A lone tryptophan, set among isoleucines in a helix near the end of the chain, marks one side of the binding site on this Trm112 family protein from Pseudomonas. From there the site runs past a proline-containing loop to a patch rich in charged residues.

Target sequence: MKCLICEHEAKALESGGPGLALRCRECGSYQVDERLLARLRLSGEILDEQQARTRLHFRRAGHQGLPLLDAADADLLQPRPLIHDWIRDISSC

The starting minibinder has 67 residues and two helices: NSFREHRRRRYGRYLREVEDALELQRRLIAEKGPKASAEKRRRWFAMYAKTLRDYHVMKRNARRALQ

All structures and binding outcomes here are computed predictions, and none comes from an experiment. Mutations are always in the binder, and each variant is made from the best design so far and compared with it.

## Position 56

What does His56Glu do, at a spot on the binder's second helix that has no lasting contact with the target?

It is superior by the score and is carried forward. Glu56 makes no lasting contact either. Elsewhere, binder Ile29 now rests against target Trp86, but the contacts offer no clear explanation for the gain.

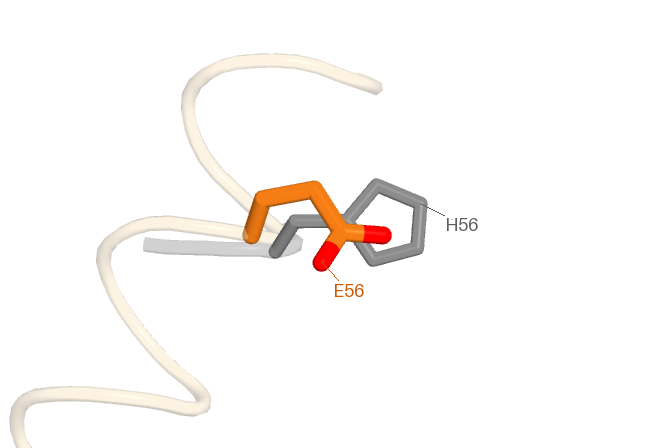
His56Glu is shown with the old side chain gray and the new one orange; target residues, blue in close-ups, are too distant to appear here. Only one of the repeated predictions is pictured each time, with dashes for its possible hydrogen bonds; the text goes by what most predictions agree on, which may be fewer bonds.

## Positions 6 and 17

Binder His6 lies against target Glu7 and His8, and binder Glu17 forms a salt bridge with target Arg80. How do His6Tyr and Glu17Ile fare together?

They are expected to hurt greatly and are dropped. The binder can no longer be placed reliably on the target. Isoleucine cannot keep the salt bridge, and tyrosine may be too large for the histidine's place, so either could be responsible.

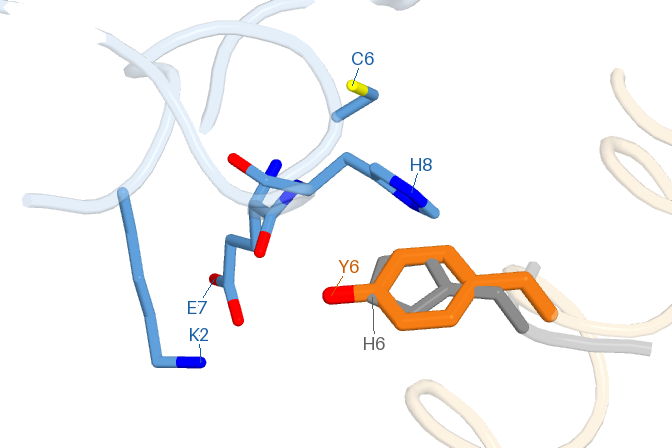
His6Tyr is overlaid on the earlier design's pose, beside target Lys2, Cys6, Glu7 and His8.

## Positions 49 and 56

Neither Ala49 nor Glu56 of the binder steadily touches the target. What follows from Ala49Leu with Glu56His?

The variant is far inferior by the score, has no dependable placement, and is set aside. Restoring histidine alone would only recreate the start, so the leucine probably adds to the loss, for reasons the contacts do not reveal.

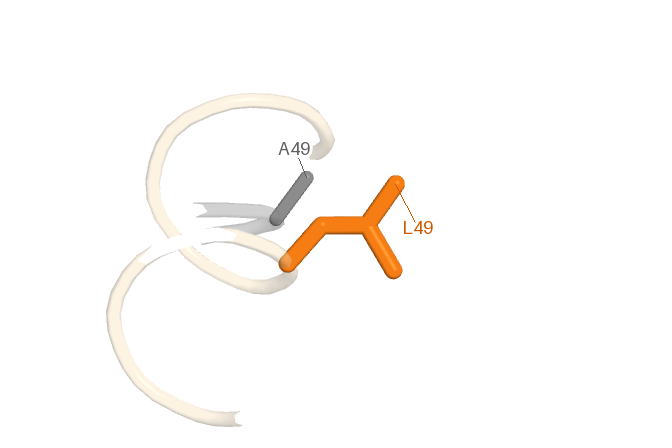
Ala49Leu is shown with no target residue near enough to draw.

## Positions 6 and 7

What about His6Ser with Arg7Tyr? The histidine touches target Glu7 and His8, while the arginine pairs with target Glu49 and sits near the like charge of target Arg53.

A large loss is predicted, with no clear binding arrangement, so both original residues stay. Giving up the salt bridge and the histidine ring may outweigh any relief from charge repulsion.

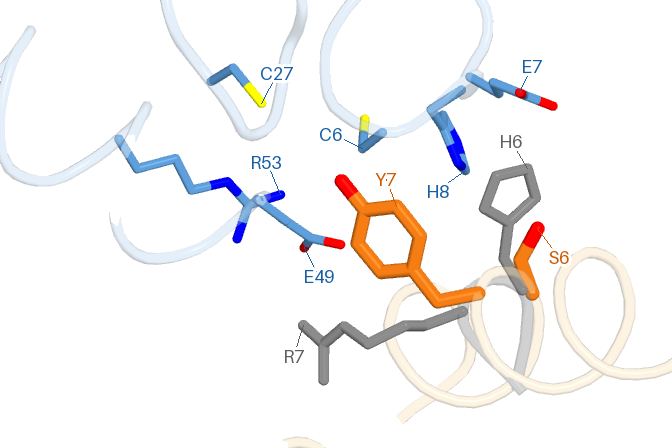
Arg7Tyr and His6Ser are laid onto the earlier pose, near target Glu7, His8, Glu49 and Arg53.

## Positions 7 and 14

Binder Arg7 pairs with target Glu49, and binder Tyr14 hydrogen-bonds to target Glu7 while nestling against it, Ile46 and Arg80. What is the effect of Arg7Lys with Tyr14Asp?

This pair is expected to hurt badly and is not kept. The modelled complex becomes uncertain. Lysine preserves a positive charge, whereas aspartate removes a ring and brings an acid near target Glu7. That makes Tyr14Asp the likelier cause, though it is not tested alone.

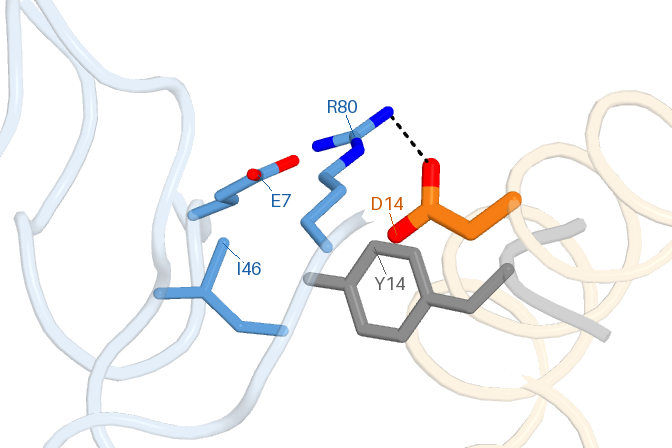
Tyr14Asp is shown with target Glu7, Ile46 and Arg80.

## Positions 25 and 45

Binder Gln25 leans on target Trp86, while binder Phe45 has no stable target contact. How does the design respond to Gln25Met and Phe45Arg?

It is far superior by the score and becomes the best design so far. Met25 still meets Trp86, and Arg45 gains no steady partner. A flexible, nonpolar methionine plausibly suits the indole ring better than an amide does, and arginine may suit an exposed helix surface. Their separate shares are unknown.

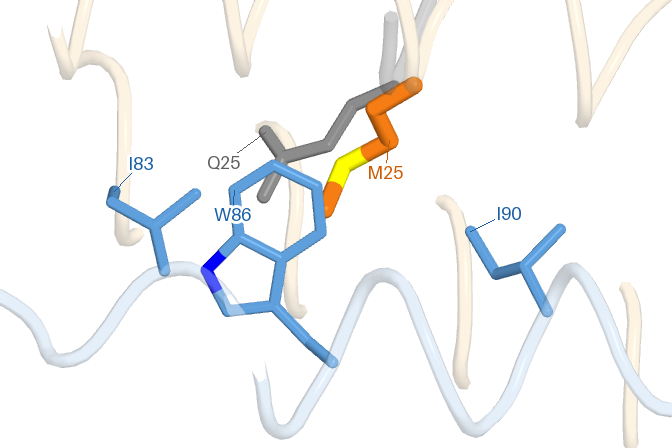
Gln25Met is shown with target Ile83, Trp86 and Ile90.

## Position 25

What happens when Met25Val shortens the side chain that meets target Trp86?

This single mutation is expected to hurt severely, and methionine stays. No trustworthy pose remains. Valine may be too short to reach the ring, and its branching near the backbone is less favorable in a helix. Being nonpolar appears insufficient here.

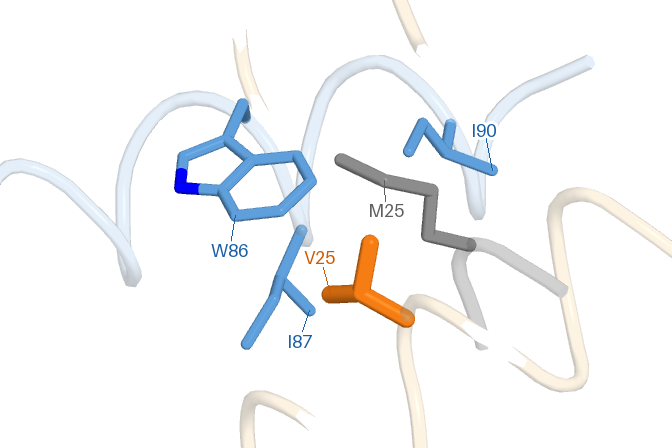
Met25Val is shown with target Trp86, Ile87 and Ile90.

## Positions 25 and 57

Binder Met25 touches target Trp86, and binder Val57 touches target Pro79. Where do Met25Tyr and Val57Met leave the design?

They leave it far inferior by the score, without a reliable placement, and both are discarded. A rigid tyrosine may fit against Trp86 less easily than methionine does, although the longer side chain at 57 could also crowd the proline.

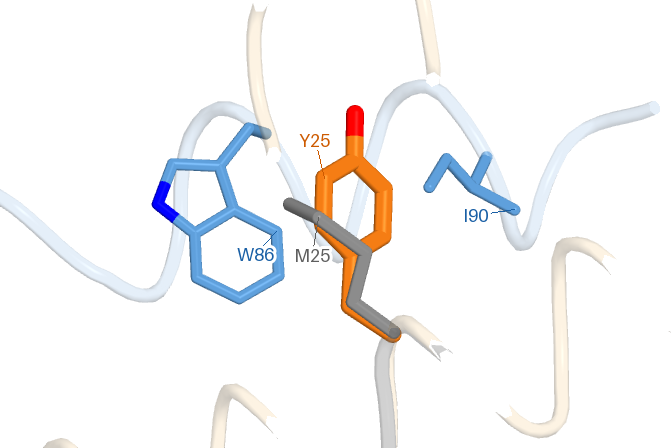
Met25Tyr is overlaid on the earlier pose, next to target Trp86 and Ile90.

## Positions 6 and 21

Binder His6 now hydrogen-bonds to the backbone of target Cys6 and touches His8, while binder Ala21 sits against target Ile83. What comes of His6Arg with Ala21Glu?

The pair is expected to hurt a great deal and is dropped. The binder's position becomes doubtful. Glutamate puts bulk and charge against a nonpolar surface, and arginine may not reproduce the histidine's compact fit.

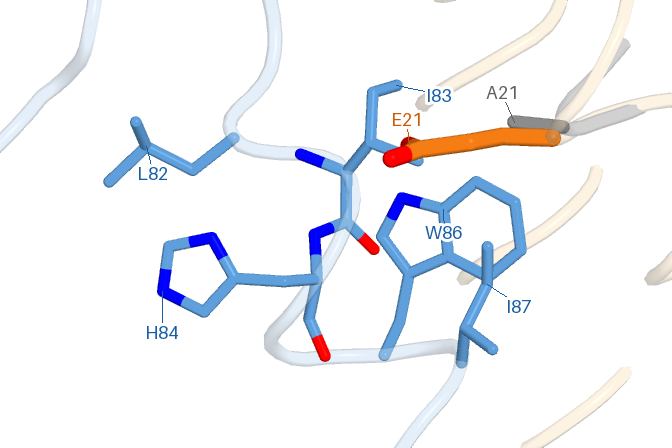
Ala21Glu is laid onto the earlier pose, among target Leu82, Ile83, His84, Trp86 and Ile87.

## Position 32

Binder Lys32 lies along target Ile90, Ser91 and Cys93, hydrogen-bonding to the backbone at Ser91 and Cys93. How does Lys32Phe compare?

By the score it is far inferior, so lysine is retained. No convincing complex is predicted. Phenylalanine offers a nonpolar surface but its side chain cannot donate hydrogen bonds, which suggests that the lysine's amino group helps hold the target's tail.

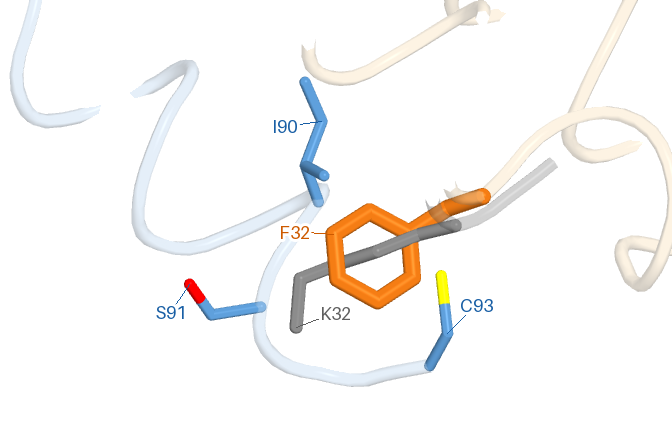
Lys32Phe is shown with target Ile90, Ser91 and Cys93.

## Position 3

The ring of binder Phe3 contacts target Cys6, His8, Glu26 and Arg53. What does Phe3Val change?

The score is about level, and the best design so far keeps phenylalanine. Valine touches only target Glu26. Since the other contacts disappear at little cost, the ring probably contributes little in these largely polar surroundings.

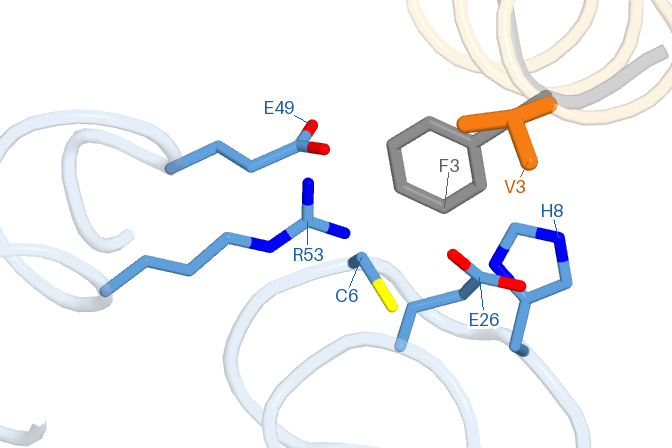
Phe3Val is shown with target Cys6, His8, Glu26, Glu49 and Arg53.

## Positions 3 and 10

How do Phe3Asp and Arg10Lys perform? Binder Phe3 has the contacts just described. Binder Arg10 touches target Cys6 and Glu7, hydrogen-bonds to the Cys6 backbone and pairs with Glu49.

Together they are expected to help, and both are carried forward. Asp3 hydrogen-bonds to target His8 and forms a salt bridge with Arg53, though it touches Glu26 and lies near Glu49, both like charges. Lys10 keeps the Glu49 bridge and Glu7 contact, shifting its hydrogen bond to the backbone of target Ile5. Binder His6 also regains contact with Glu7. The aspartate's polar partners may explain the gain, but neither mutation is isolated.

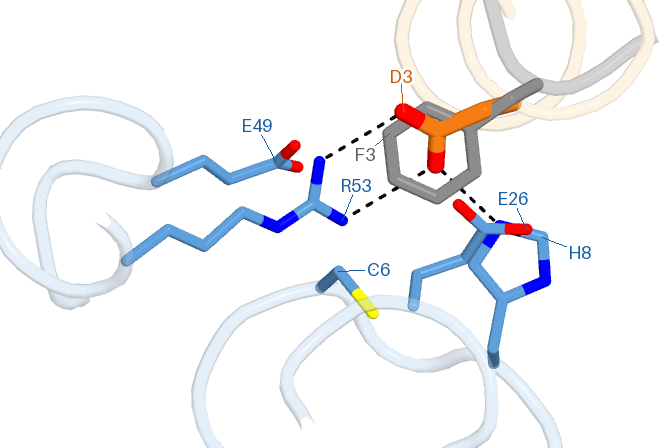
Phe3Asp is shown with target Cys6, His8, Glu26, Glu49 and Arg53.

## Positions 10 and 18

Binder Lys10 engages target Ile5, Glu7 and Glu49, and binder Val18 rests on target Pro81. What results from Lys10Arg with Val18Phe?

The variant is inferior by the score and is not adopted. Arg10 returns to the Cys6 backbone and keeps the Glu49 bridge, while Phe18 spreads across target Pro79, Arg80 and Pro81. Among other shifts, binder Trp44 gains a hydrogen bond to target Asp89, but binder His6 and Tyr11 lose their packing against target Glu7 and Ile46, respectively. The larger side chains may nudge the binder into a poorer overall fit.

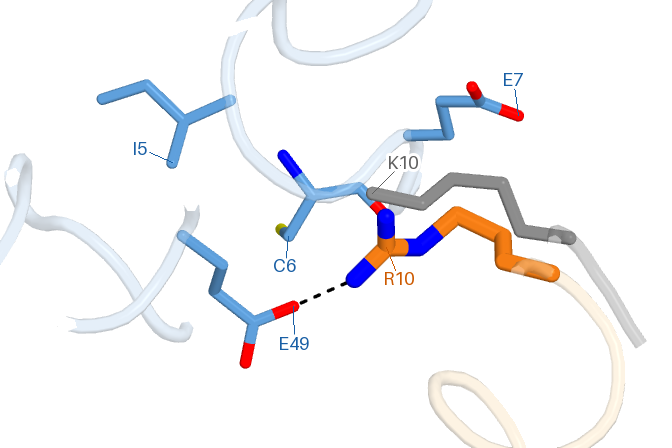
Lys10Arg is shown with target Ile5, Cys6, Glu7 and Glu49.

## Positions 3 and 61

Binder Asp3 bonds with target His8 and Arg53, and binder Asn61 lies against target Gln78. What do Asp3Tyr and Asn61Asp bring?

They are expected to hurt sharply, leave the pose unresolved, and are rejected. Tyrosine gives up the Arg53 salt bridge, yet earlier designs tolerate phenylalanine or valine there. The added hydroxyl or the new charge at 61 may therefore matter too.

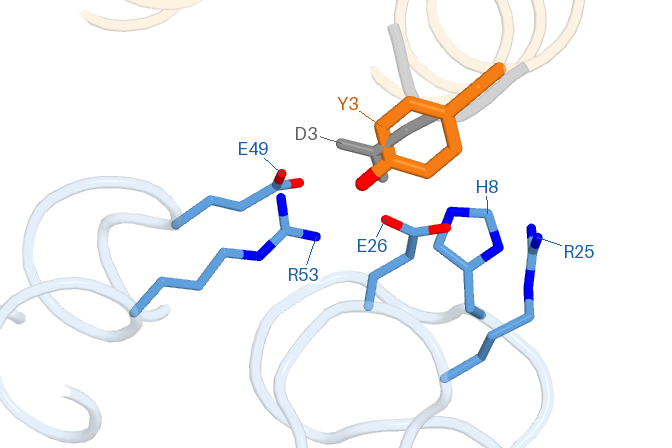
Asp3Tyr is overlaid on the earlier pose, near target His8, Arg25, Glu26, Glu49 and Arg53.

## Positions 6 and 10

Binder His6 hydrogen-bonds to the target backbone from Cys6 to His8, and binder Lys10 reaches target Ile5, Glu7 and Glu49. What if His6Asn and Lys10Asn replace them?

The result is far inferior by the score, and neither is kept. The binder finds no dependable position. Asparagine can form hydrogen bonds, but it is short and neutral, so it probably misses these backbone partners and cannot supply the salt bridge.

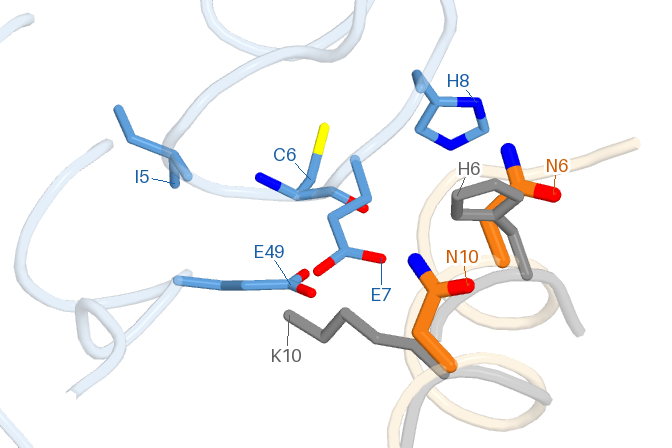
Lys10Asn and His6Asn are laid onto the earlier pose, beside target Ile5, Cys6, Glu7, His8 and Glu49.

## Positions 10 and 32

Binder Lys10 pairs with target Glu49, while binder Lys32 holds the target backbone at Ser91 and Cys93. How does a variant with Lys10Tyr and Lys32Thr rank?

It is far inferior by the score, with an uncertain pose, so both lysines remain. Each mutation removes a long, positively charged hydrogen-bond donor, which could loosen both ends of the interface at once.

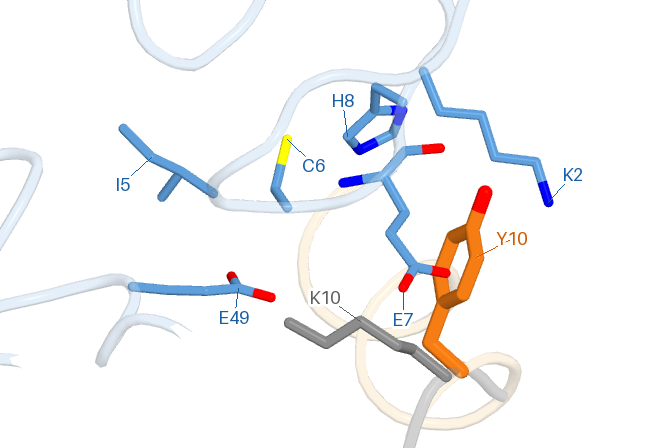
Lys10Tyr is overlaid on the earlier pose, with target residues including Ile5, Cys6, Glu7 and Glu49.

## Positions 10 and 17

Binder Lys10 and Glu17 form salt bridges with target Glu49 and Arg80, respectively. What is predicted for Lys10His with Glu17Val?

These mutations are expected to hurt heavily and are left behind. No well-defined complex emerges. Histidine is shorter than lysine and mostly neutral, and valine carries no charge, so lost charge pairing is a plausible cause at either position.

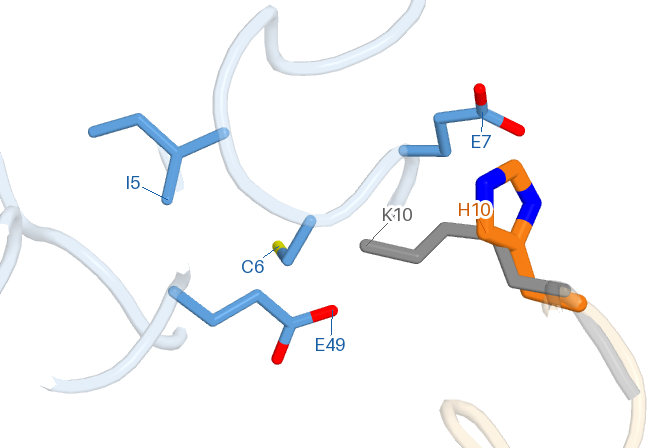
Lys10His is shown with target Ile5, Cys6, Glu7 and Glu49.

## Positions 3 and 6

Binder Asp3 bonds with target His8 and Arg53, and binder His6 follows the target backbone from Cys6 to His8. How do Asp3Phe and His6Arg turn out?

The variant is far inferior by the score, cannot be placed with confidence, and is dropped. Phenylalanine is tolerated at 3 in earlier designs, so suspicion falls mainly on replacing His6, although that mutation is never made alone.

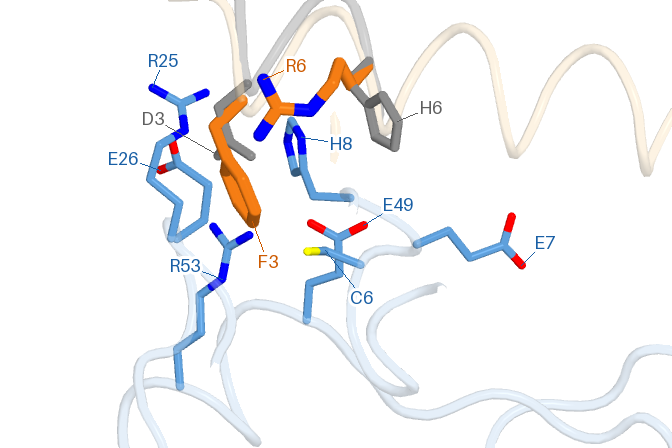
Asp3Phe and His6Arg are laid onto the earlier pose, near target Cys6, Glu7, His8, Glu26 and Arg53.

## What does this target want from a binder?

The best design overall carries Phe3Asp, Arg10Lys, Gln25Met, Phe45Arg and His56Glu. It is far superior to the start by the score, and its interface is predicted with confidence.

Its sequence is: NSDREHRRRKYGRYLREVEDALELMRRLIAEKGPKASAEKRRRWRAMYAKTLRDYEVMKRNARRALQ

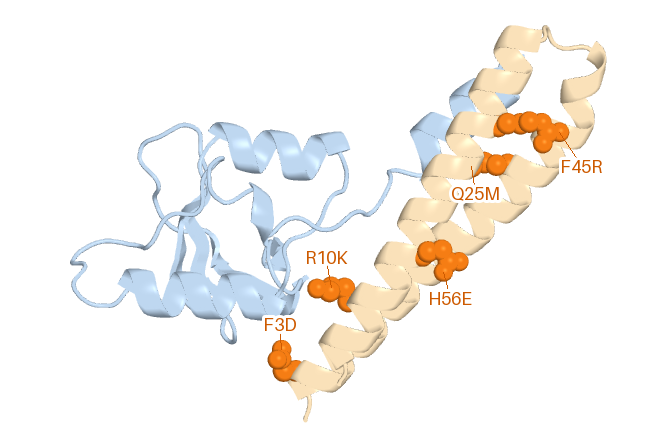
The whole final complex shows the target in pale blue and the binder in pale orange, with side chains that differ from the start as orange spheres.

The predictions favor a first helix whose chemistry changes along its length. Facing the charged patch, they favor histidine at binder position 6 for the target backbone, positive side chains at 7 and 10 for target Glu49, tyrosine at 14 for target Glu7 and Ile46, and an acid at 17 for target Arg80. Position 3 is more tolerant, with aspartate doing best when accompanied by Lys10. Most of these preferences are inferred from paired mutations.

Farther along, the favored binder has a small Ala21 against target Ile83, a flexible, nonpolar Met25 against Trp86, and Lys32 donating hydrogen bonds to the target's tail. The second helix adds packing from target Gln78 to Pro81 and around Trp86 and Ile90, and carries charged residues at 45 and 56, outside the steady contacts.

The predictions argue most directly against valine at 25 and phenylalanine at 32. With less certainty about each mutation's share, they also disfavor replacing binder His6 or Tyr14, removing the charges at 7, 10 or 17, and placing an acid at 21 or a bulky ring at 18 or 25.